Student: The residue that catches my eye is a phenylalanine in a strand of the target, its backbone hydrogen-bonded to the binder. The target is a single-stranded DNA-binding protein from Bacillota, and the binder is a nanobody, numbered sequentially along its chain.

Target: MENNHVELKGTLTRNIEVSKSQKGNSFTKFTLKCLRDDQGTRFDYVGCIAFSEIAEELEKVGTSNTKFKIIGNLQTSSYKKDDQKIYSMNVVVESFELSNE

Starting nanobody: EVQLVESGGGLVQPGGSLRLSCAASGFTFSYYTMSWVRQAPGKGLEWIGRIDNGGRTDYNPSLKSLVTISRDNSKNTLYLQMNSLRAEDTATYYCARVKGFYRDGSSYYILIGYWGQGTTVTVSS

The two are predicted to dock like this:
């Protein structure tokens, strides 16, 4: 999307595991470990979610320490806990590639 | 609505060259990896190559010496340059937007999100 576009390179922190929703749709939530600085000492751990065929393909190749380039968009979700809204934010994966850098 | 429209196909002599174009609309072209695939008559799909949003290319090893993929993000256009064409290169050529790509040595996998209608190339004397 023109107004909501994310490109990340990083590594998986664990193997991709696909889950099914109550409607039977495939999805996976995973964390991408992204380098923050050129010194290689700081990292961001970015929450990502993929759906349907993207999730299924990621499960085939996505093992711990696999390097990926992710194109996606940021989406938020919320739920109530103890009468307060809790917000989370994830990169929704639009496409992926193995990173050879 | 994502649209991909190929053009530039036609009849060409063996040994000739041809440049195919793909006009993209309905999405921000510069964000996405694009690919060319082809299908010869009576054959399955054959991946030609891909070009990522930064301009990095990767090609089917059997076609690497014959093809060049480029893109012009200011024109929302993907290109396929083909040289030294042979009768076996007769096929319908498709432009595609990629959802997933990975390579393991000489093996590759590509997940296509959107396809064009294709343009037909005939290589014949």

Tutor: Structures and outcomes here are computed rather than measured, so read every effect on binding as a prediction. Edits are always in the binder, and each candidate is built from, and compared with, the best design so far.

Student: Take Thr28 to Arg with Asp52 to Gly. Thr28, in CDR1, grazes target Glu2. Asp52, in CDR2, salt-bridges target Lys69 and lies near the like-charged Glu97. Does the hold change?

Tutor: Yes, it is predicted to lose much of its hold, with no reliable pose. The lost salt bridge may contribute, but neither edit is isolated.

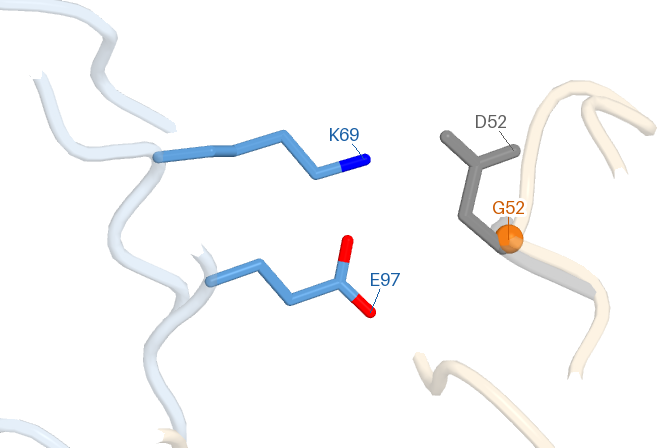
Asp52 to Gly is overlaid on the earlier pose, with the old side chain gray, the new residue orange, and target Lys69 and Glu97 blue. Each close-up shows one of several predicted models, with close polar atoms joined by dashes; a bond that most other predictions lack is treated as absent in the text.

Student: What about Asn53 to Arg with Tyr109 to His? Asn53 hydrogen-bonds to target Glu7 and Lys69, while Tyr109, in CDR3, touches and hydrogen-bonds to target Glu57.

Tutor: Predicted binding is likely impaired, and the pose is uncertain. An amide can both donate and accept hydrogen bonds, so it may suit that oppositely charged pair better than arginine does.

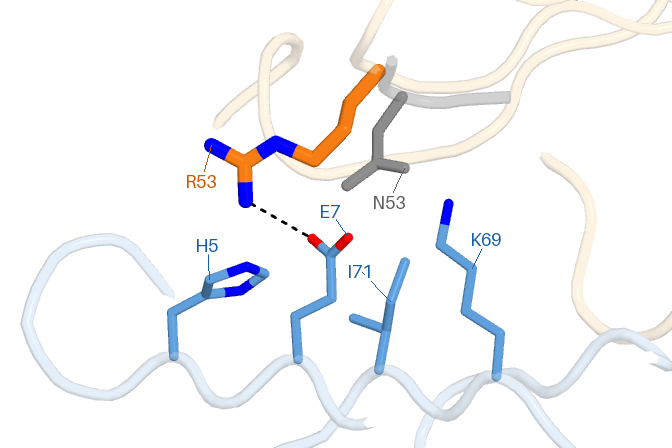
Asn53 to Arg appears with target Glu7 and Lys69.

Student: Categorise Thr33 to Lys with Phe101 to Lys. Both old residues rest against target Glu97, Thr33 with a hydrogen bond, and Phe101 pairs backbones with target Phe96 and Leu98.

Tutor: Strongly affinity-reducing, as modelled. No dependable pose emerges. Despite the nearby acid, two long lysines may fit poorly.

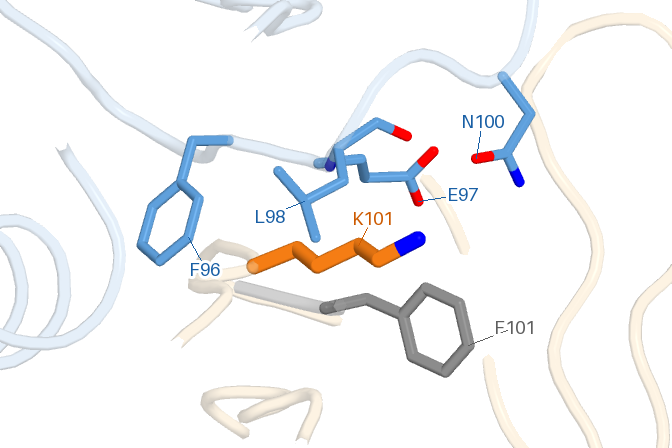
Phe101 to Lys is overlaid on the earlier pose beside target Phe96, Glu97 and Leu98.

Student: How would Arg50 to Asn with Asn53 to Asp change the interaction? Arg50 salt-bridges target Glu97, and Asn53 links target Glu7 and Lys69.

Tutor: It is expected to weaken it greatly, leaving the placement unclear. Removing a positive charge and adding a negative one probably suits this acidic surface badly.

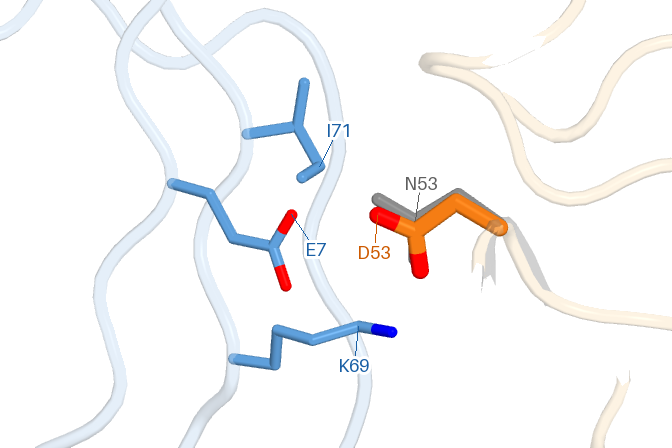
Asn53 to Asp is overlaid on the earlier pose near target Glu7 and Lys69.

Student: Does Tyr31 to Leu with Tyr32 to Phe gain or lose affinity? Tyr31 lies against target Glu2 and His5, hydrogen-bonding to Glu2's backbone. Tyr32 contacts target Ile71 and Glu94, hydrogen-bonding to the latter.

Tutor: It loses much predicted affinity, without a trustworthy pose. Both hydroxyls disappear, so their hydrogen bonds may matter.

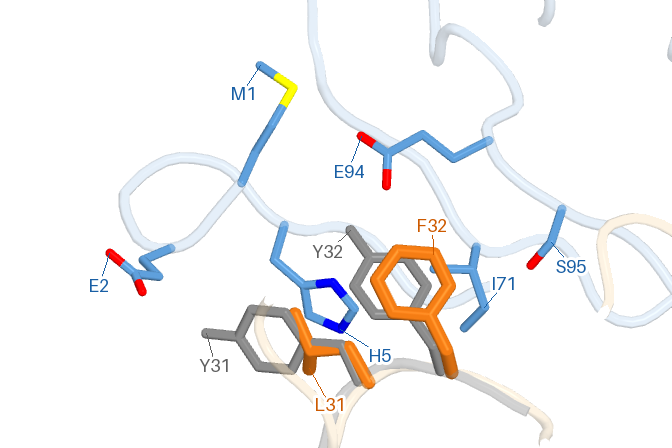
Tyr31 to Leu and Tyr32 to Phe appear with target Glu2, His5, Ile71 and Glu94.

Student: Where does Tyr32 to Arg with Gly100 to Phe stand? Tyr32 covers target Ile71 and Glu94, and Gly100 just brushes target Phe96.

Tutor: Far behind in predicted binding, with no settled pose. Arginine may replace the ring poorly, or phenylalanine may crowd the target strand.

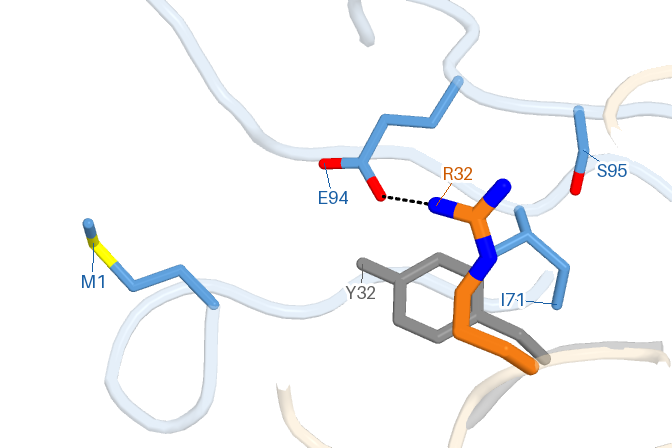
Tyr32 to Arg is shown beside target Ile71 and Glu94.

Student: At those same contacts, does Tyr32 to Val with Gly100 to Tyr hold on differently?

Tutor: Yes, its computed hold is far weaker, and its pose is again unresolved. Both candidates remove the ring at 32 and add bulk at 100, so either could be responsible.

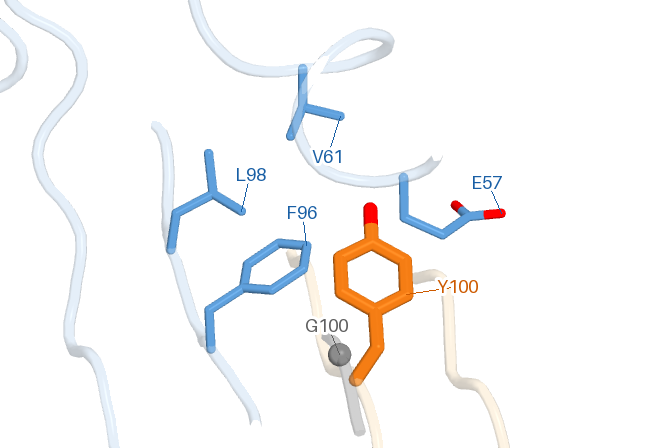
Gly100 to Tyr is shown among target Glu57, Val61, Phe96 and Leu98.

Student: What is expected of Tyr31 to Arg with Tyr32 to Arg, replacing the rings against target Glu2, His5, Ile71 and Glu94?

Tutor: Binding is expected to be impaired, so the starting nanobody remains the best design so far. The new contacts are uncertain, but complementary charge apparently cannot replace the tyrosines' fit.

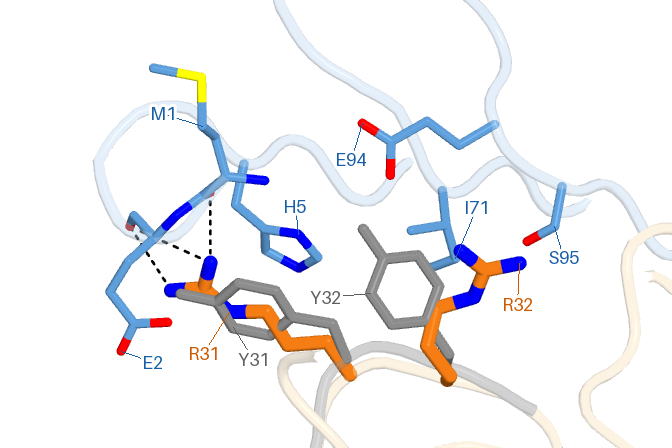
Tyr31 to Arg and Tyr32 to Arg appear with target Glu2, His5, Ile71 and Glu94.

Student: How would you classify Gly100 to Ala with Asp104 to Ile? Gly100 brushes target Phe96, and Asp104 has no lasting partner.

Tutor: Affinity-enhancing in the prediction, and both edits carry forward. Ala100 settles against target Phe96, as does binder Tyr102, while Ile104 grazes target Val61. Binder Leu111 loses contact with target Ile54. A methyl may fill a space too small for the aromatic rings tried earlier, though shedding an acid could also help.

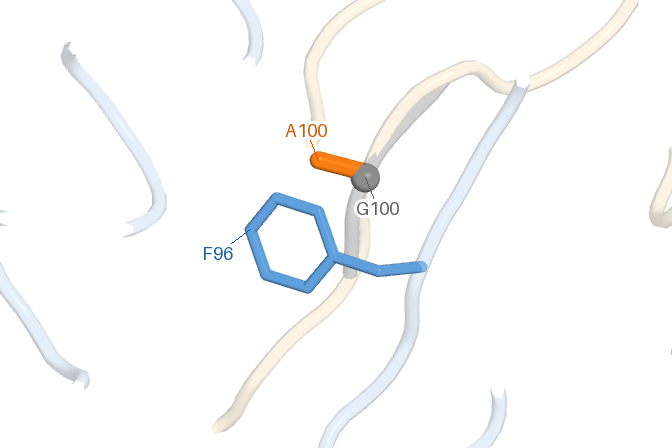
Gly100 to Ala is shown beside target Phe96.

Student: What would Lys99 to Leu with Ile110 to Val do? Lys99 salt-bridges target Glu53, touches Ile54 and pairs backbones with Phe96. Ile110 makes no consistent contact.

Tutor: It would strengthen the modelled interaction, and both edits are kept. Leu99 retains the backbone bond and rests against target Glu53 and Ile54. Binder Tyr102 and Leu111 gain packing against target Glu57. Nonpolar contact with this helix may be worth more than the salt bridge, although Val110's share is unknown.

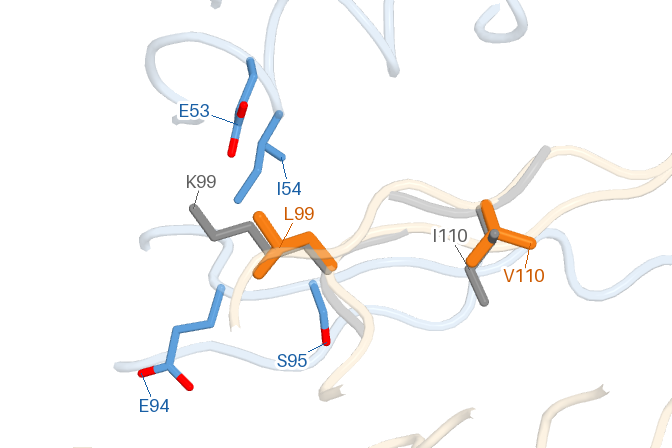
Lys99 to Leu and Ile110 to Val appear with target Glu53 and Ile54.

Student: Does Asp52 to Gly with Val98 to Tyr gain or lose affinity? Asp52 still bridges to target Lys69, and Val98 skims target Ser95.

Tutor: It loses a great deal of predicted affinity and cannot be placed reliably. Gly52 now features in two large losses, which casts suspicion on it, but the bulky tyrosine could also interfere.

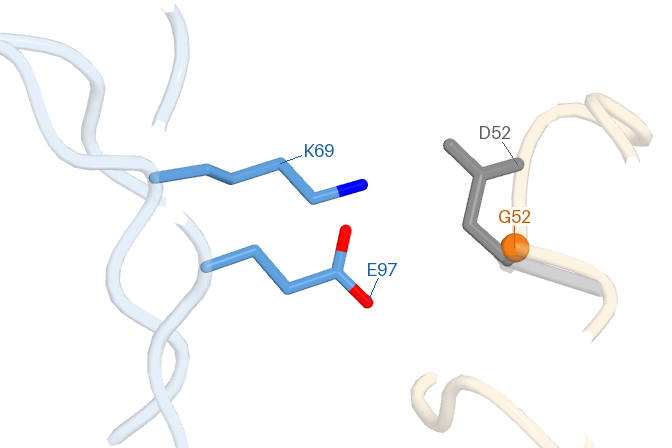
Asp52 to Gly is overlaid on the earlier pose near target Lys69 and Glu97.

Student: Where does Thr33 to Ser with Gly54 to Glu stand? Thr33 touches and hydrogen-bonds to target Glu97, while Gly54 has no regular partner.

Tutor: About level in predicted binding, so neither edit is kept. Ser33 preserves the hydrogen bond without the packing, suggesting the hydroxyl is the useful part. Glu54 approaches target Glu7, a like charge, with no evident net cost.

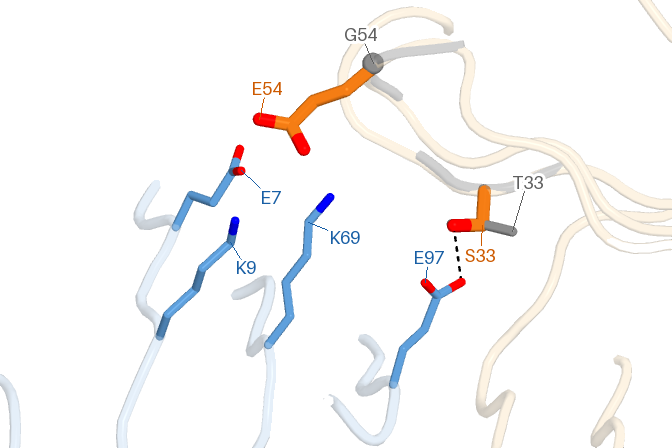
Thr33 to Ser and Gly54 to Glu appear with target Glu7, Lys9, Lys69 and Glu97.

Student: Does Arg50 to Tyr with Tyr102 to Asn alter the hold? Arg50 pairs with target Glu97. Tyr102 hydrogen-bonds to target Glu57 and nestles against it, Val61, Phe96 and Leu98.

Tutor: Yes, the predicted hold drops sharply, with no convincing pose. Asparagine is probably too small and polar for that largely hydrophobic patch, and losing Arg50 again removes a salt bridge.

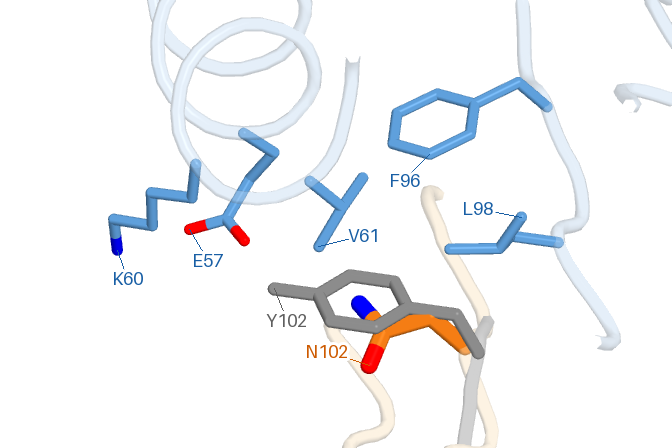
Tyr102 to Asn is shown among target Glu57, Val61, Phe96 and Leu98.

Student: What is the outlook for Ser107 to Thr with Tyr109 to His? Neither old residue contacts the target consistently at this stage.

Tutor: Likely improved, by the prediction, and both edits carry forward. Neither new residue makes steady contact, so the contacts don't explain the gain. His109 also appeared in the loss with Arg53, which hints that the arginine was responsible there, though the surrounding design differs.

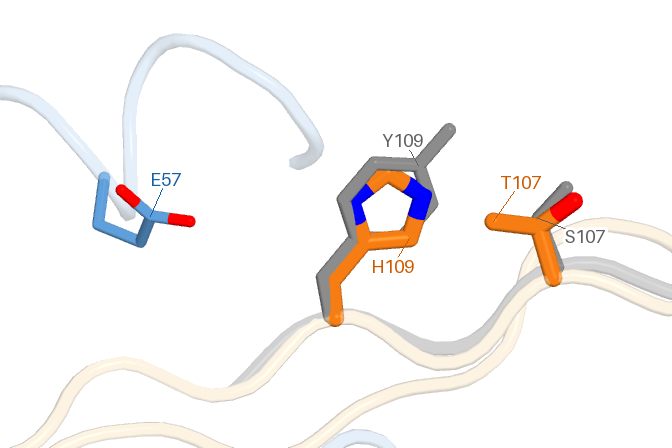
Ser107 to Thr and Tyr109 to His appear with target Glu57.

Student: Categorise Tyr31 to Arg with Phe101 to Ile. Tyr31 now rests only on target His5. Phe101 lies against target Glu97 and pairs backbones with Phe96 and Leu98.

Tutor: Strongly affinity-reducing, as computed. Yet Arg31 touches target Glu2 and His5, and Ile101 keeps its predecessor's contacts. Binder Tyr32 loses its packing against target Glu94, which hardly explains so large a drop. Aromatic shape may matter at either edited position.

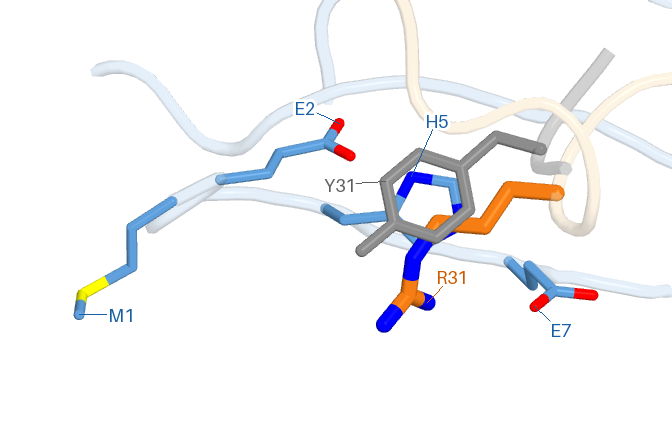
Tyr31 to Arg is shown beside target Glu2 and His5.

Student: How would Tyr32 to Met with Leu99 to Gly affect things? Tyr32 engages target Ile71 and Glu94, and Leu99's side chain meets target Glu53 and Ile54.

Tutor: It would greatly weaken the predicted interaction. Met32 only skims target Ile71, Glu94 and Ser95, and Gly99 keeps just the backbone bond to target Phe96. Binder Thr28 gains a hydrogen bond to target Glu2's backbone, and binder Leu111 regains target Ile54, but these apparently cannot repay the lost side-chain contacts.

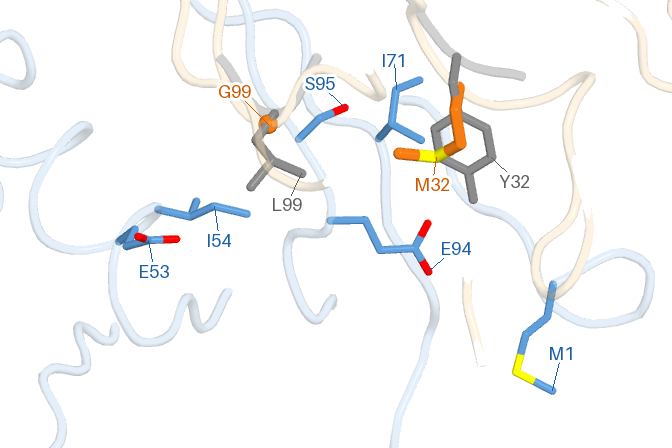
Tyr32 to Met and Leu99 to Gly appear with target Glu53, Ile54, Ile71 and Glu94.

Student: Does Tyr31 to Val with Leu111 to Thr gain or lose affinity? Tyr31 touches target His5, and Leu111 lies along target Glu53 and Glu57.

Tutor: It loses affinity in the model. Val31 still meets target His5, which binder Thr28 now touches and hydrogen-bonds to. Thr111 contacts target Glu53 and hydrogen-bonds to Glu57, but binder Tyr102 loses its packing there. The new hydrogen bonds may be worth less than the surface that larger side chains cover.

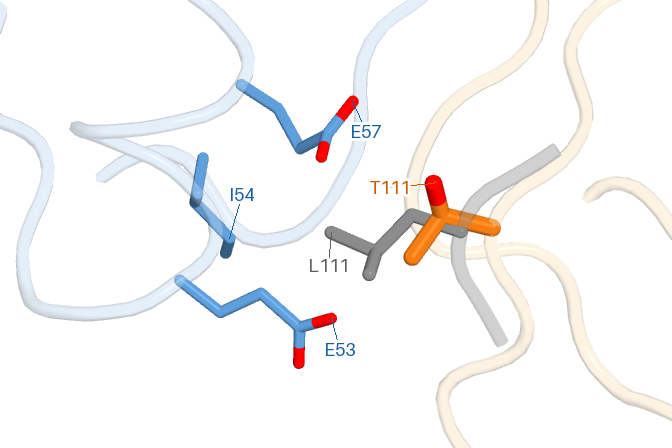
Leu111 to Thr is shown beside target Glu53, Ile54 and Glu57.

Student: Where does Asp52 to Gln with Asn53 to His stand? Asp52 now lacks its salt bridge and simply sits near target Glu97. Asn53 still hydrogen-bonds to target Glu7 and Lys69.

Tutor: Far behind in predicted binding, with an uncertain pose. Any relief of charge repulsion seems outweighed, perhaps by disturbing Asn53's bonds. Every candidate replacing Asn53 falls behind, though always with a second edit.

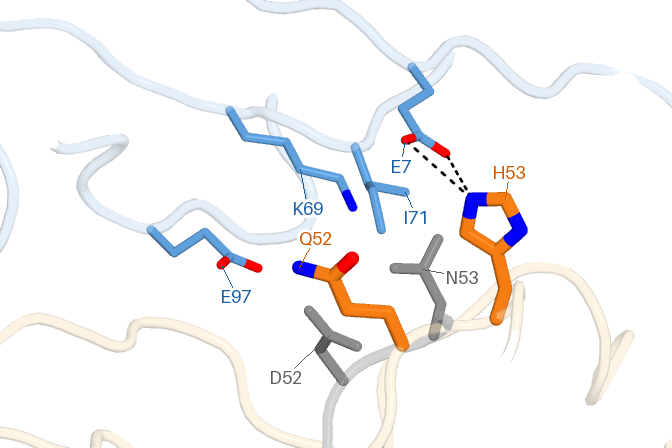
Asp52 to Gln and Asn53 to His appear with target Glu7, Lys69 and Glu97.

Student: Which design is best overall?

Tutor: The one combining Lys99 to Leu, Gly100 to Ala, Asp104 to Ile, Ser107 to Thr, Tyr109 to His and Ile110 to Val, all in CDR3. It is predicted to bind far better than the start, with a confidently modelled interface.

Its sequence: EVQLVESGGGLVQPGGSLRLSCAASGFTFSYYTMSWVRQAPGKGLEWIGRIDNGGRTDYNPSLKSLVTISRDNSKNTLYLQMNSLRAEDTATYYCARVLAFYRIGSTYHVLIGYWGQGTTVTVSS

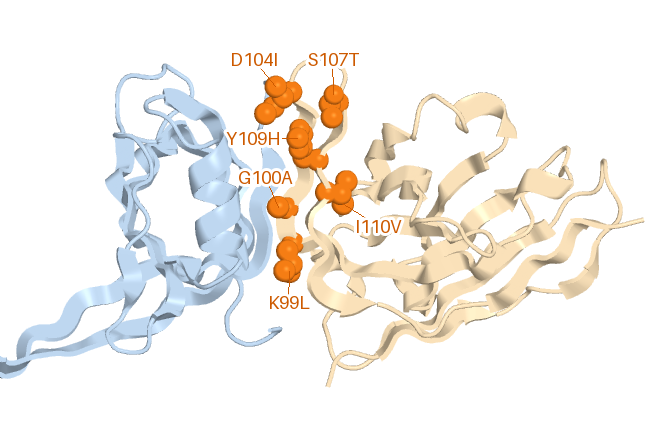
The whole final complex shows the target pale blue, the binder pale orange, and side chains that differ from the start as orange spheres.

Student: So what does this target want from a binder?

Tutor: The predictions favor a CDR3 whose backbone at 99 and 101 pairs with target Phe96 and Leu98, surrounded by well-fitted, mostly nonpolar side chains. That means leucines at 99 and 111 against the helix, a small alanine at 100, phenylalanine at 101, and a tyrosine at 102 that covers the hydrophobic patch while hydrogen-bonding to target Glu57.

In the other loops, they favor keeping Tyr31 against target His5 and Tyr32 against target Ile71 and Glu94. Target Glu97 is served by binder Arg50 and a small hydroxyl side chain at 33, and target Glu7 and Lys69 by binder Asn53.

They disfavor replacing those aromatic rings, putting bulk at 100 or glycine at 52, shrinking the leucines, and adding positive charge merely because the site is acidic. Since the edits come in pairs, each preference at a single position remains an inference.